# Nanobody variants against a DUF465 domain protein

The target was a DUF465 domain-containing protein from an Acidobacteriota bacterium. The site was mostly helical, with charged residues (E51, R55, E69, E72) set among hydrophobic ones (L52, V58, M68, L76).

Target sequence: MVPFRPGTPHQHCQADTARQGGGMATETQQLKNHLLQTDHGFRQLVEQHQELDTRLQVLAHQNYLSEMEQTEEVTLKKQKLQLKDQIQGILRRHRDPQTA

Starting nanobody: QVQLQESGGGLVQAGGSLRLSCAASGGTSGNYTMGWFRQAPGKEREFVAASSRLTGGTYYADSVRGRFTISRDNAKNTVYLEMNSLKPEDTAVYYCAAQRSPAGRYGVPEDYDFWGQGTQVTVSS

Modelled complex:
Amino acid sequence: MVPFRPGTPHQHCQADTARQGGGMATETQQLKNHLLQTDHGFRQLVEQHQELDTRLQVLAHQNYLSEMEQTEEVTLKKQKLQLKDQIQGILRRHRDPQTA
Amino acid sequence: QVQLQESGGGLVQAGGSLRLSCAASGGTSGNYTMGWFRQAPGKEREFVAASSRLTGGTYYADSVRGRFTISRDNAKNTVYLEMNSLKPEDTAVYYCAAQRSPAGRYGVPEDYDFWGQGTQVTVSS
């Protein structure tokens, strides 16, 4: 982000951990909020993840799940994990971009 | 808002087959969980089948399990109900319905937002 030329790599913008990691959590949340406003694909992934979570909460509040609902629950959990991995991958690429 | 129109109903002999179509317009059917319901005279509407927008999974009432298949053709914006091994007890008006909420229950008519006008299926012995 803020390179100090003359091409030295040690001008990385690092979070100050003396701020109890709160700075890193704030920076990650700020990045996520920014991407939600500016990146349609990222927003779709987050919205899908939230919808699957909402459906899982509905199933979790039932005392009894039919065989059909048990199958749905397994599928939802797998898809939610896949979406979470994709979301986290995007966030990592933006925080620590490698040579591209 | 999506509008739904069923077609393909009619008279068929017991043991026969029929394929219902539900054409969507004014919206994309892929953005909804799509359900089929049916209502015989003097009875409440009952759940038949659903295709979830969240998982792509299909769900069936016990009374039609193994005999009916719900499917989608997104290119035609159409949902189908293929009905095989029809019985006189399957005689009813069949309705297509669409549900947007991720919290909506698939078998509960009140949780569906949009409905077609229905198509009559009559199964003779």

Numbering runs sequentially along each chain and follows no antibody scheme. Nothing was tested at the bench, so all structures and changes in binding are computed predictions.

In the starting design, the binder's R53 (CDR2) and R100 (CDR3) formed salt bridges with target E51. The binder's L54, T55 and Y59 in CDR2 and P102, G104 and Y106 in CDR3 supplied packing and hydrogen bonds. Every replacement below was made in the nanobody, and each variant was compared with the current lead, initially this design.

## R53F, R100K and P102V

This variant was predicted to bind far more weakly, and it could not be placed reliably on the target. Both arginines had paired with target E51, while P102 had rested against target E51 and T54. Phenylalanine removed one charge, lysine shortened the other's reach, and valine lacked proline's loop-restraining ring. Any of these could have contributed.

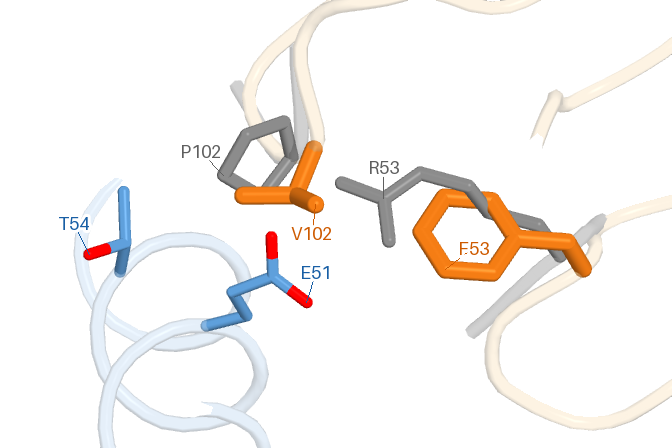
P102V and R53F near target E51 and T54, laid onto the earlier pose, with old side chains gray, new ones orange and target residues blue. Here and below, any dashes link polar atoms that lie close in one sampled model; the text goes by what most predictions agree on, which may be fewer bonds.

## Y106G

Y106G alone made predicted binding much weaker. The CDR3 tyrosine had lain against target R55 and E72 and hydrogen-bonded to E72. Glycine offered neither ring nor hydroxyl, and no dependable pose remained, which suggested that this side chain was an anchor.

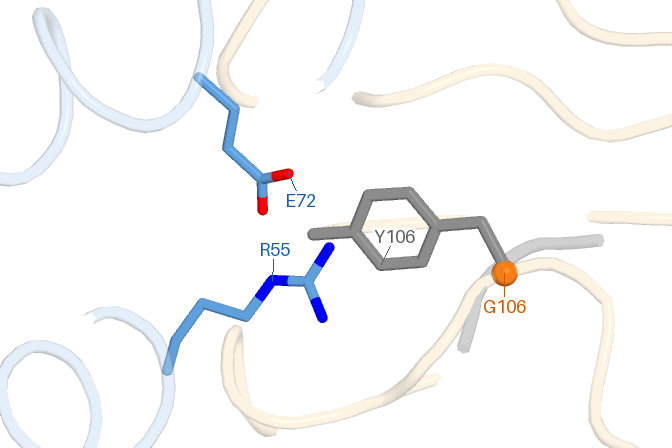
Y106G with target R55 and E72.

## L54I, A103D and Y106D

A large loss of predicted binding followed these replacements, with no trustworthy pose. The binder's L54 had touched target L52 and R55, and A103 in CDR3 had grazed target T54, R55 and V58. Aspartate at 106 removed the ring and could have repelled target E72, although its effect was not separable from the other two.

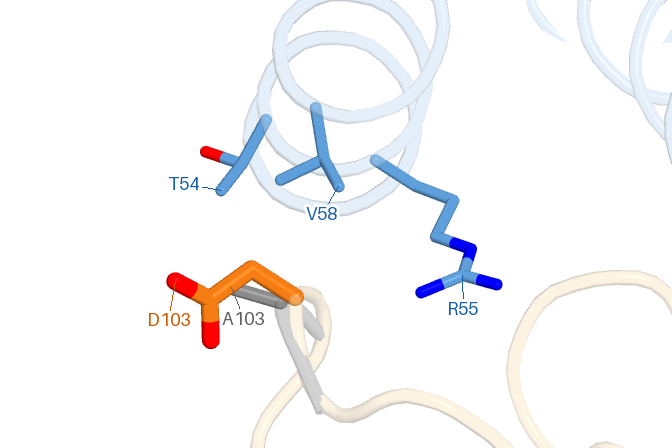
A103D laid onto the earlier pose, beside target T54, R55 and V58.

## L54I, G104Y and Y106H

The model predicted far weaker binding for this combination and settled on no clear placement. The backbone of G104 had hydrogen-bonded to target R55, a close approach that may have left little room for tyrosine. Histidine at 106 kept a ring but might not have reached target E72, while isoleucine altered the shape facing target L52.

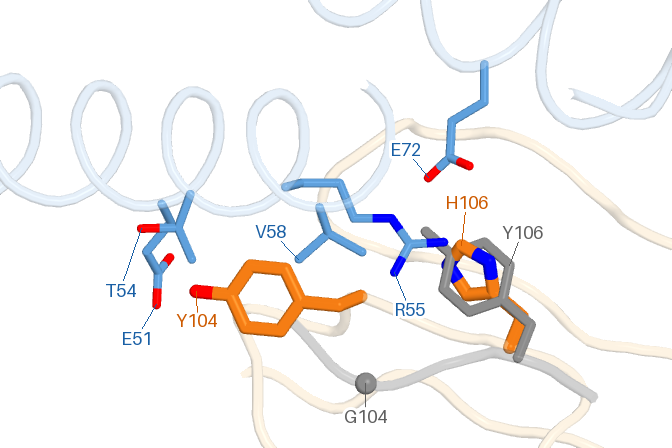
G104Y and Y106H laid onto the earlier pose, among target E51, T54, R55, V58 and E72.

## R100Y, P102N and Y106E

With these CDR3 replacements, the nanobody was predicted to bind much more weakly, and its position became uncertain. They removed the arginine paired with target E51, the proline against target T54 and the tyrosine bonded to target E72. The loop also became more negative, plausibly a poor match for those glutamates.

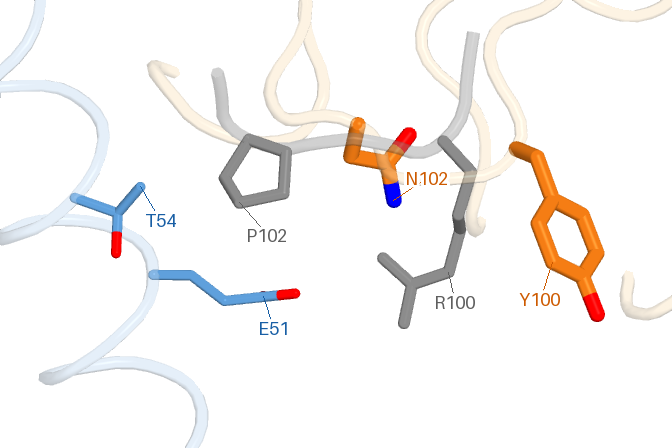
R100Y and P102N laid onto the earlier pose, near target E51 and T54.

## G30S, L54Y and T55M

This variant was predicted to bind more tightly and became the current lead. Tyrosine at 54 kept leucine's contacts with target L52 and R55 and added E51 and L76. Methionine at 55 met target L52 and Q79, where threonine had met T75 and L76. Position 30 in CDR1 had no lasting contact before or after.

The pose shifted, bringing framework F47 against target M68. The binder's P102 left target E51 and gained a backbone hydrogen bond to target R55. The larger CDR2 side chains may have covered the leucine patch better, but this variant could not assign credit to any one replacement.

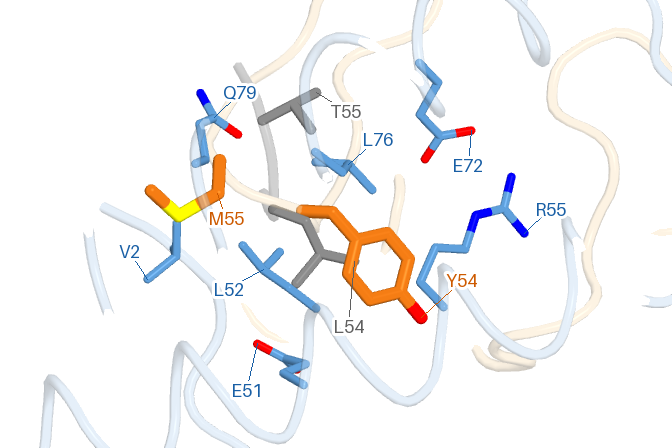
L54Y and T55M with target E51, L52, R55, E72, L76 and Q79.

## Y54W

Tryptophan at 54 was predicted to bind far more weakly than the current lead's tyrosine. It kept the same target neighbors and added E72, but the nanobody moved. The binder's R100 and P102 gained contact with target E51, while F47 lost target M68 and M55 lost target L52. The bigger ring may have been accommodated at the expense of packing elsewhere.

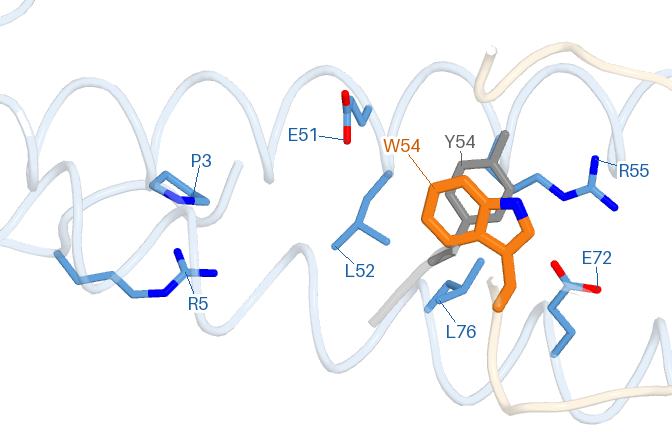
Y54W with target E51, L52, R55, E72 and L76.

## S30F, N31G and R105Q

Predicted binding fell sharply for this set, leaving no credible pose. Neither S30 nor N31 in CDR1 had held a steady contact, and R105 in CDR3 had only brushed target E69. Such sparse contacts did not explain the loss, though altered loop shape or reduced positive charge was a possibility.

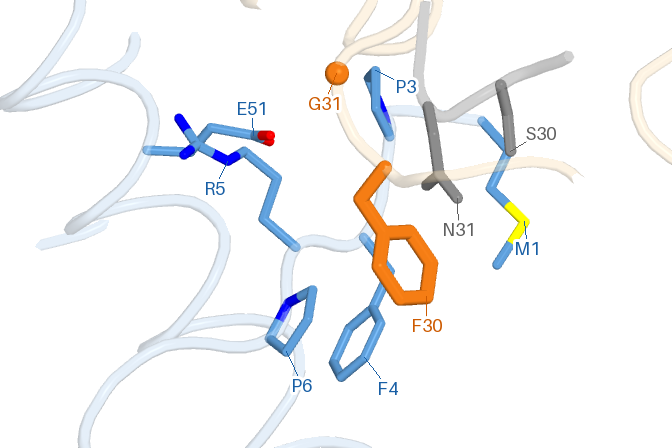
S30F and N31G laid onto the earlier pose, near target M1, P3, F4, R5, P6 and E51.

## Y59V

The Y59V variant was predicted to bind much more weakly. Tyrosine had spanned target M68 and E72, whereas valine made only glancing contact with M68. The pose changed, and the binder's M55 came away from target L52 and Q79. The long aromatic side chain therefore seemed to help seat CDR2 as a whole.

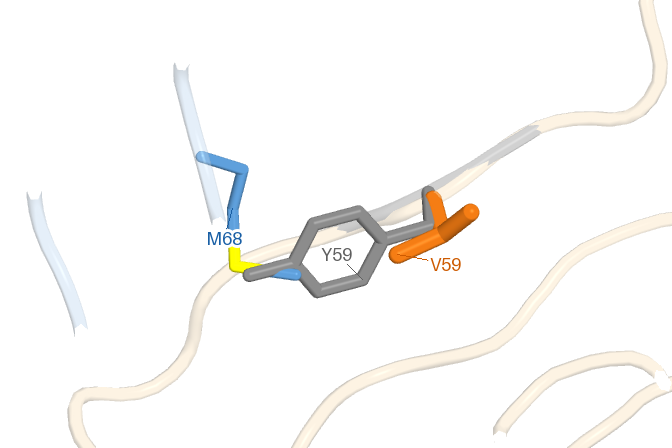
Y59V beside target M68, with the old binder laid onto the new pose.

## G107W

Replacing G107 in CDR3 with tryptophan greatly weakened predicted binding. Glycine had been in marginal contact with target M68, and the variant had no reliable placement. The indole may have been too bulky for that space, or the loop may have needed glycine's backbone freedom.

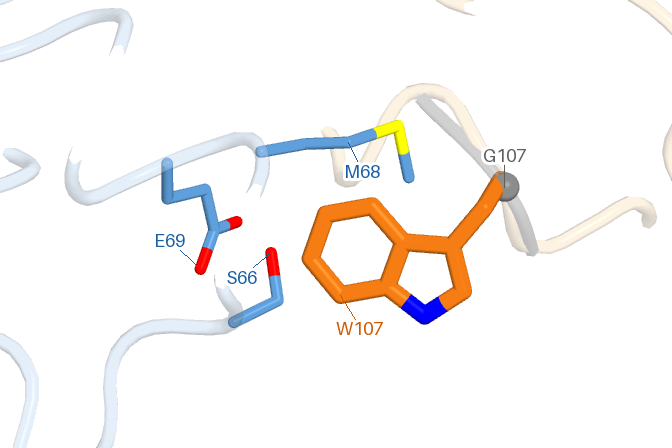
G107W laid onto the earlier pose, near target S66, M68 and E69.

## R53K, Y59K and A103W

These replacements gave a nanobody predicted to bind far more weakly, with its pose unresolved. Lysine retained the charge at 53 but not the arginine group that had paired with target E51. At 59 it removed the ring lying against target M68 and E72. Tryptophan added considerable bulk where A103 had skimmed target R55, V58 and Q62. Their separate effects were unknown.

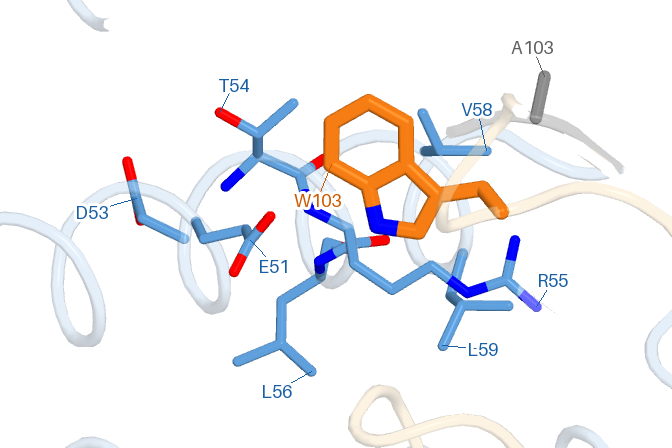
A103W laid onto the earlier pose, near target residues including T54, R55 and V58.

## G56V

G56V was predicted to bind more weakly than the current lead. Neither residue at this CDR2 position held a steady target contact, yet the pose moved. The binder's F47 lost target M68, Y54 lost target E51, and M55 traded target L52 for T75. A branched side chain may have reshaped the loop carrying positions 54 and 55.

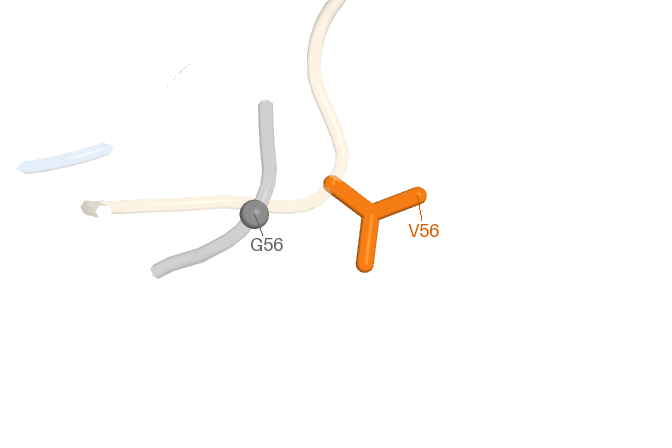
G56V, with no target residue close enough to draw.

## R53V, M55L and P102Q

Much weaker binding was predicted here, and no convincing pose emerged. Valine could not reproduce the salt bridge from R53 to target E51. Leucine had less reach than the methionine touching target L52 and Q79, and glutamine replaced a proline that had engaged target T54 and R55. All three sites had been in contact, so none could be singled out.

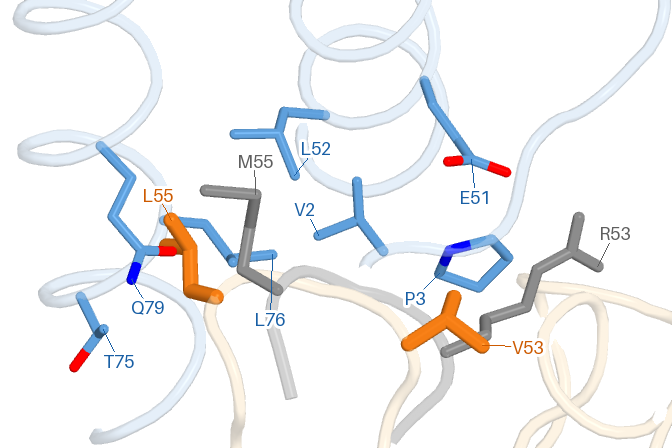
M55L and R53V laid onto the earlier pose, near target E51, L52, T75, L76 and Q79.

## M55E

Glutamate at 55 caused a large drop in predicted binding and left the placement in doubt. Methionine had rested against target L52 and Q79. A carboxylate was probably costly to bury beside that leucine, particularly on a surface already carrying several acidic residues.

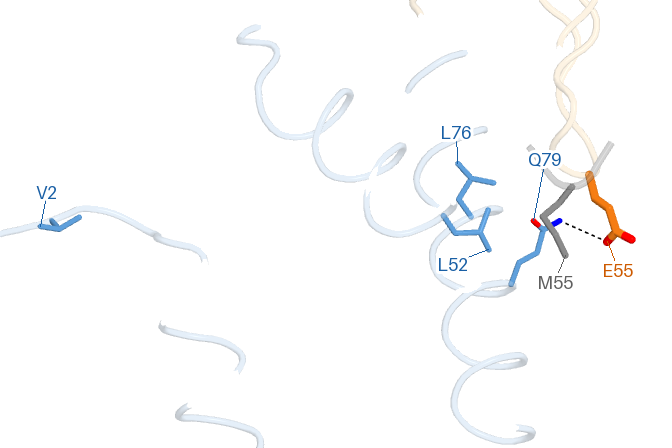
M55E with target V2, L52, L76 and Q79.

## R53S, P102V and R105G

This combination was predicted to bind far more weakly and lacked a well-defined pose. It removed the arginine paired with target E51, the arginine near target E69 and the proline against target T54. Lost electrostatic attraction and a looser CDR3 were both plausible causes.

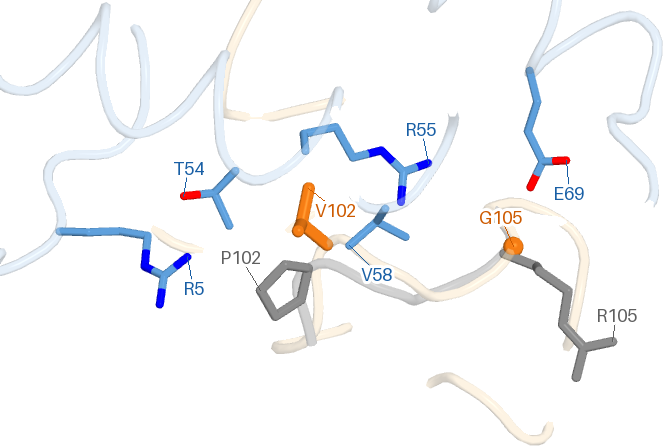
P102V and R105G laid onto the earlier pose, near target R5, T54, R55, V58 and E69.

## Y54F

With phenylalanine at 54, the nanobody was predicted to bind more weakly. The ring still touched target E51, L52, R55 and L76, but the pose shifted. The binder's R100 and P102 gained target E51, while F47 lost target M68, M55 lost target L52, and P102 lost its hydrogen bond to target R55. The tyrosine hydroxyl seemed to matter for seating, although no specific hydrogen bond accounted for this.

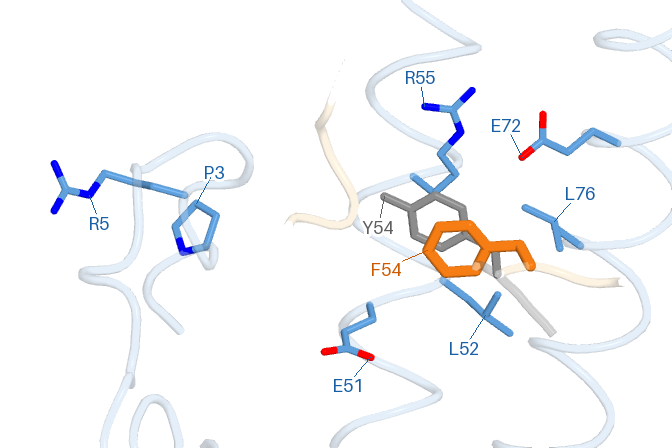
Y54F with target E51, L52, R55, E72 and L76.

## Y54V

Valine at 54 also lowered predicted binding. It had the same target neighbors as tyrosine, though its smaller surface presumably covered them less fully, and the binder's D62 came unfavorably close to target E67. Since tryptophan and phenylalanine had also fallen short, tyrosine's particular size and polarity appeared to count for more than hydrophobicity alone.

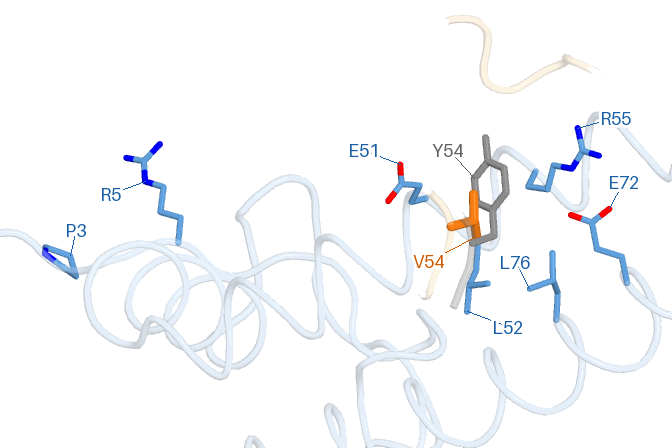
Y54V with target E51, L52, R55, E72 and L76.

## M55T

Restoring threonine at 55 gave a variant predicted to bind more weakly. It contacted target E72, T75 and L76 in place of L52 and Q79. In the shifted pose, the binder's R100 gained a salt bridge to target E51, but F47 lost target M68, Y54 lost target E51, and P102 lost its hydrogen bond to target R55. This reversion showed that methionine contributed to the current lead, probably through its longer hydrophobic reach.

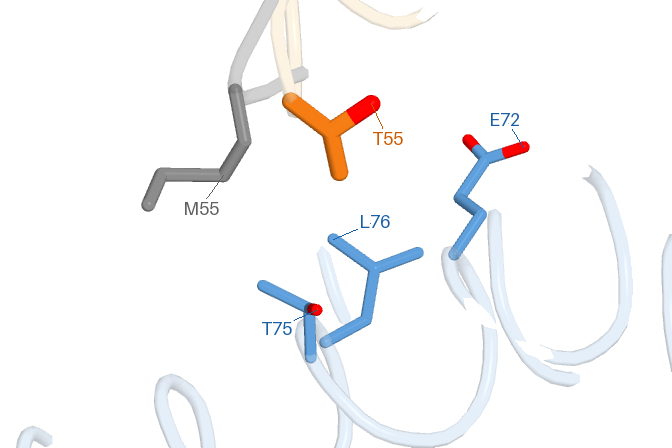
M55T beside target E72, T75 and L76, with the old binder laid onto the new pose.

## T33S

The T33S variant was predicted to bind more tightly and became the current lead. Neither threonine nor serine at this CDR1 position made a steady target contact. The binder's Y106, however, gained a backbone hydrogen bond to target E69 and gave up its packing against target R55. Removing a methyl group may have let CDR3 settle differently, an indirect effect that the contacts alone could not establish.

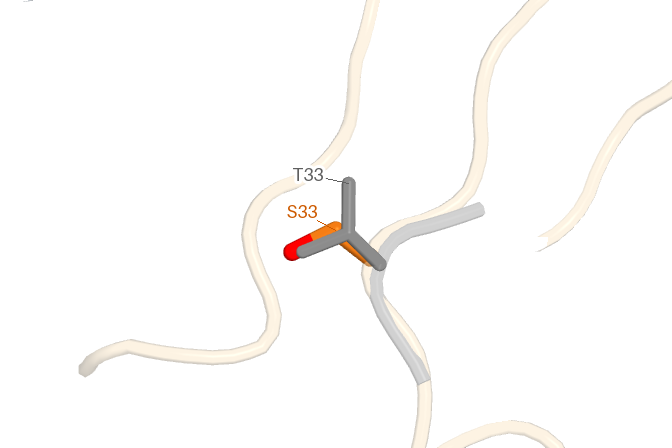
T33S, with no target residue close enough to draw.

## The final design

The best design carried G30S, T33S, L54Y and T55M. It was predicted to bind far more tightly than the starting nanobody, with moderate confidence in the modelled interface.

Final nanobody: QVQLQESGGGLVQAGGSLRLSCAASGGTSSNYSMGWFRQAPGKEREFVAASSRYMGGTYYADSVRGRFTISRDNAKNTVYLEMNSLKPEDTAVYYCAAQRSPAGRYGVPEDYDFWGQGTQVTVSS

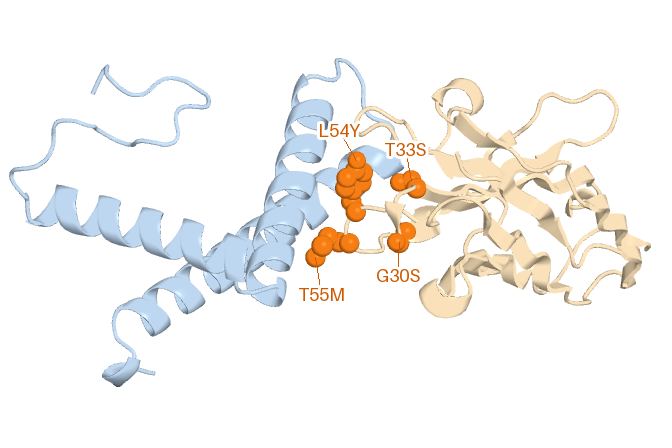
The final complex, with the target pale blue, the binder pale orange and side chains that differ from the start shown as orange spheres.

## What the predictions favored

The predictions favored tyrosine at binder position 54, against target L52, R55 and L76, and the long, uncharged methionine at 55, against target L52, L76 and Q79. They also favored aromatic side chains around target M68: F47, Y59 and Y106 all touched it, both tyrosines reached target E72, and Y106 hydrogen-bonded to target E69 and E72.

The binder's R53 kept its salt bridge to target E51, and P102 and G104 held target R55 through backbone hydrogen bonds. These positions were only changed in combinations, so their individual importance was less certain. Away from direct contact, serine was preferred to threonine at 33, and glycine to valine at 56.

The changes to avoid were shrinking Y59 or Y106, placing glutamate or threonine at 55, exchanging Y54 for tryptophan, phenylalanine or valine, and putting a bulky residue at 107. An added salt bridge from R100 to target E51 did not rescue variants that lost packing at target M68 and elsewhere, so the predictions favored preserving the overall fit over gaining any one contact.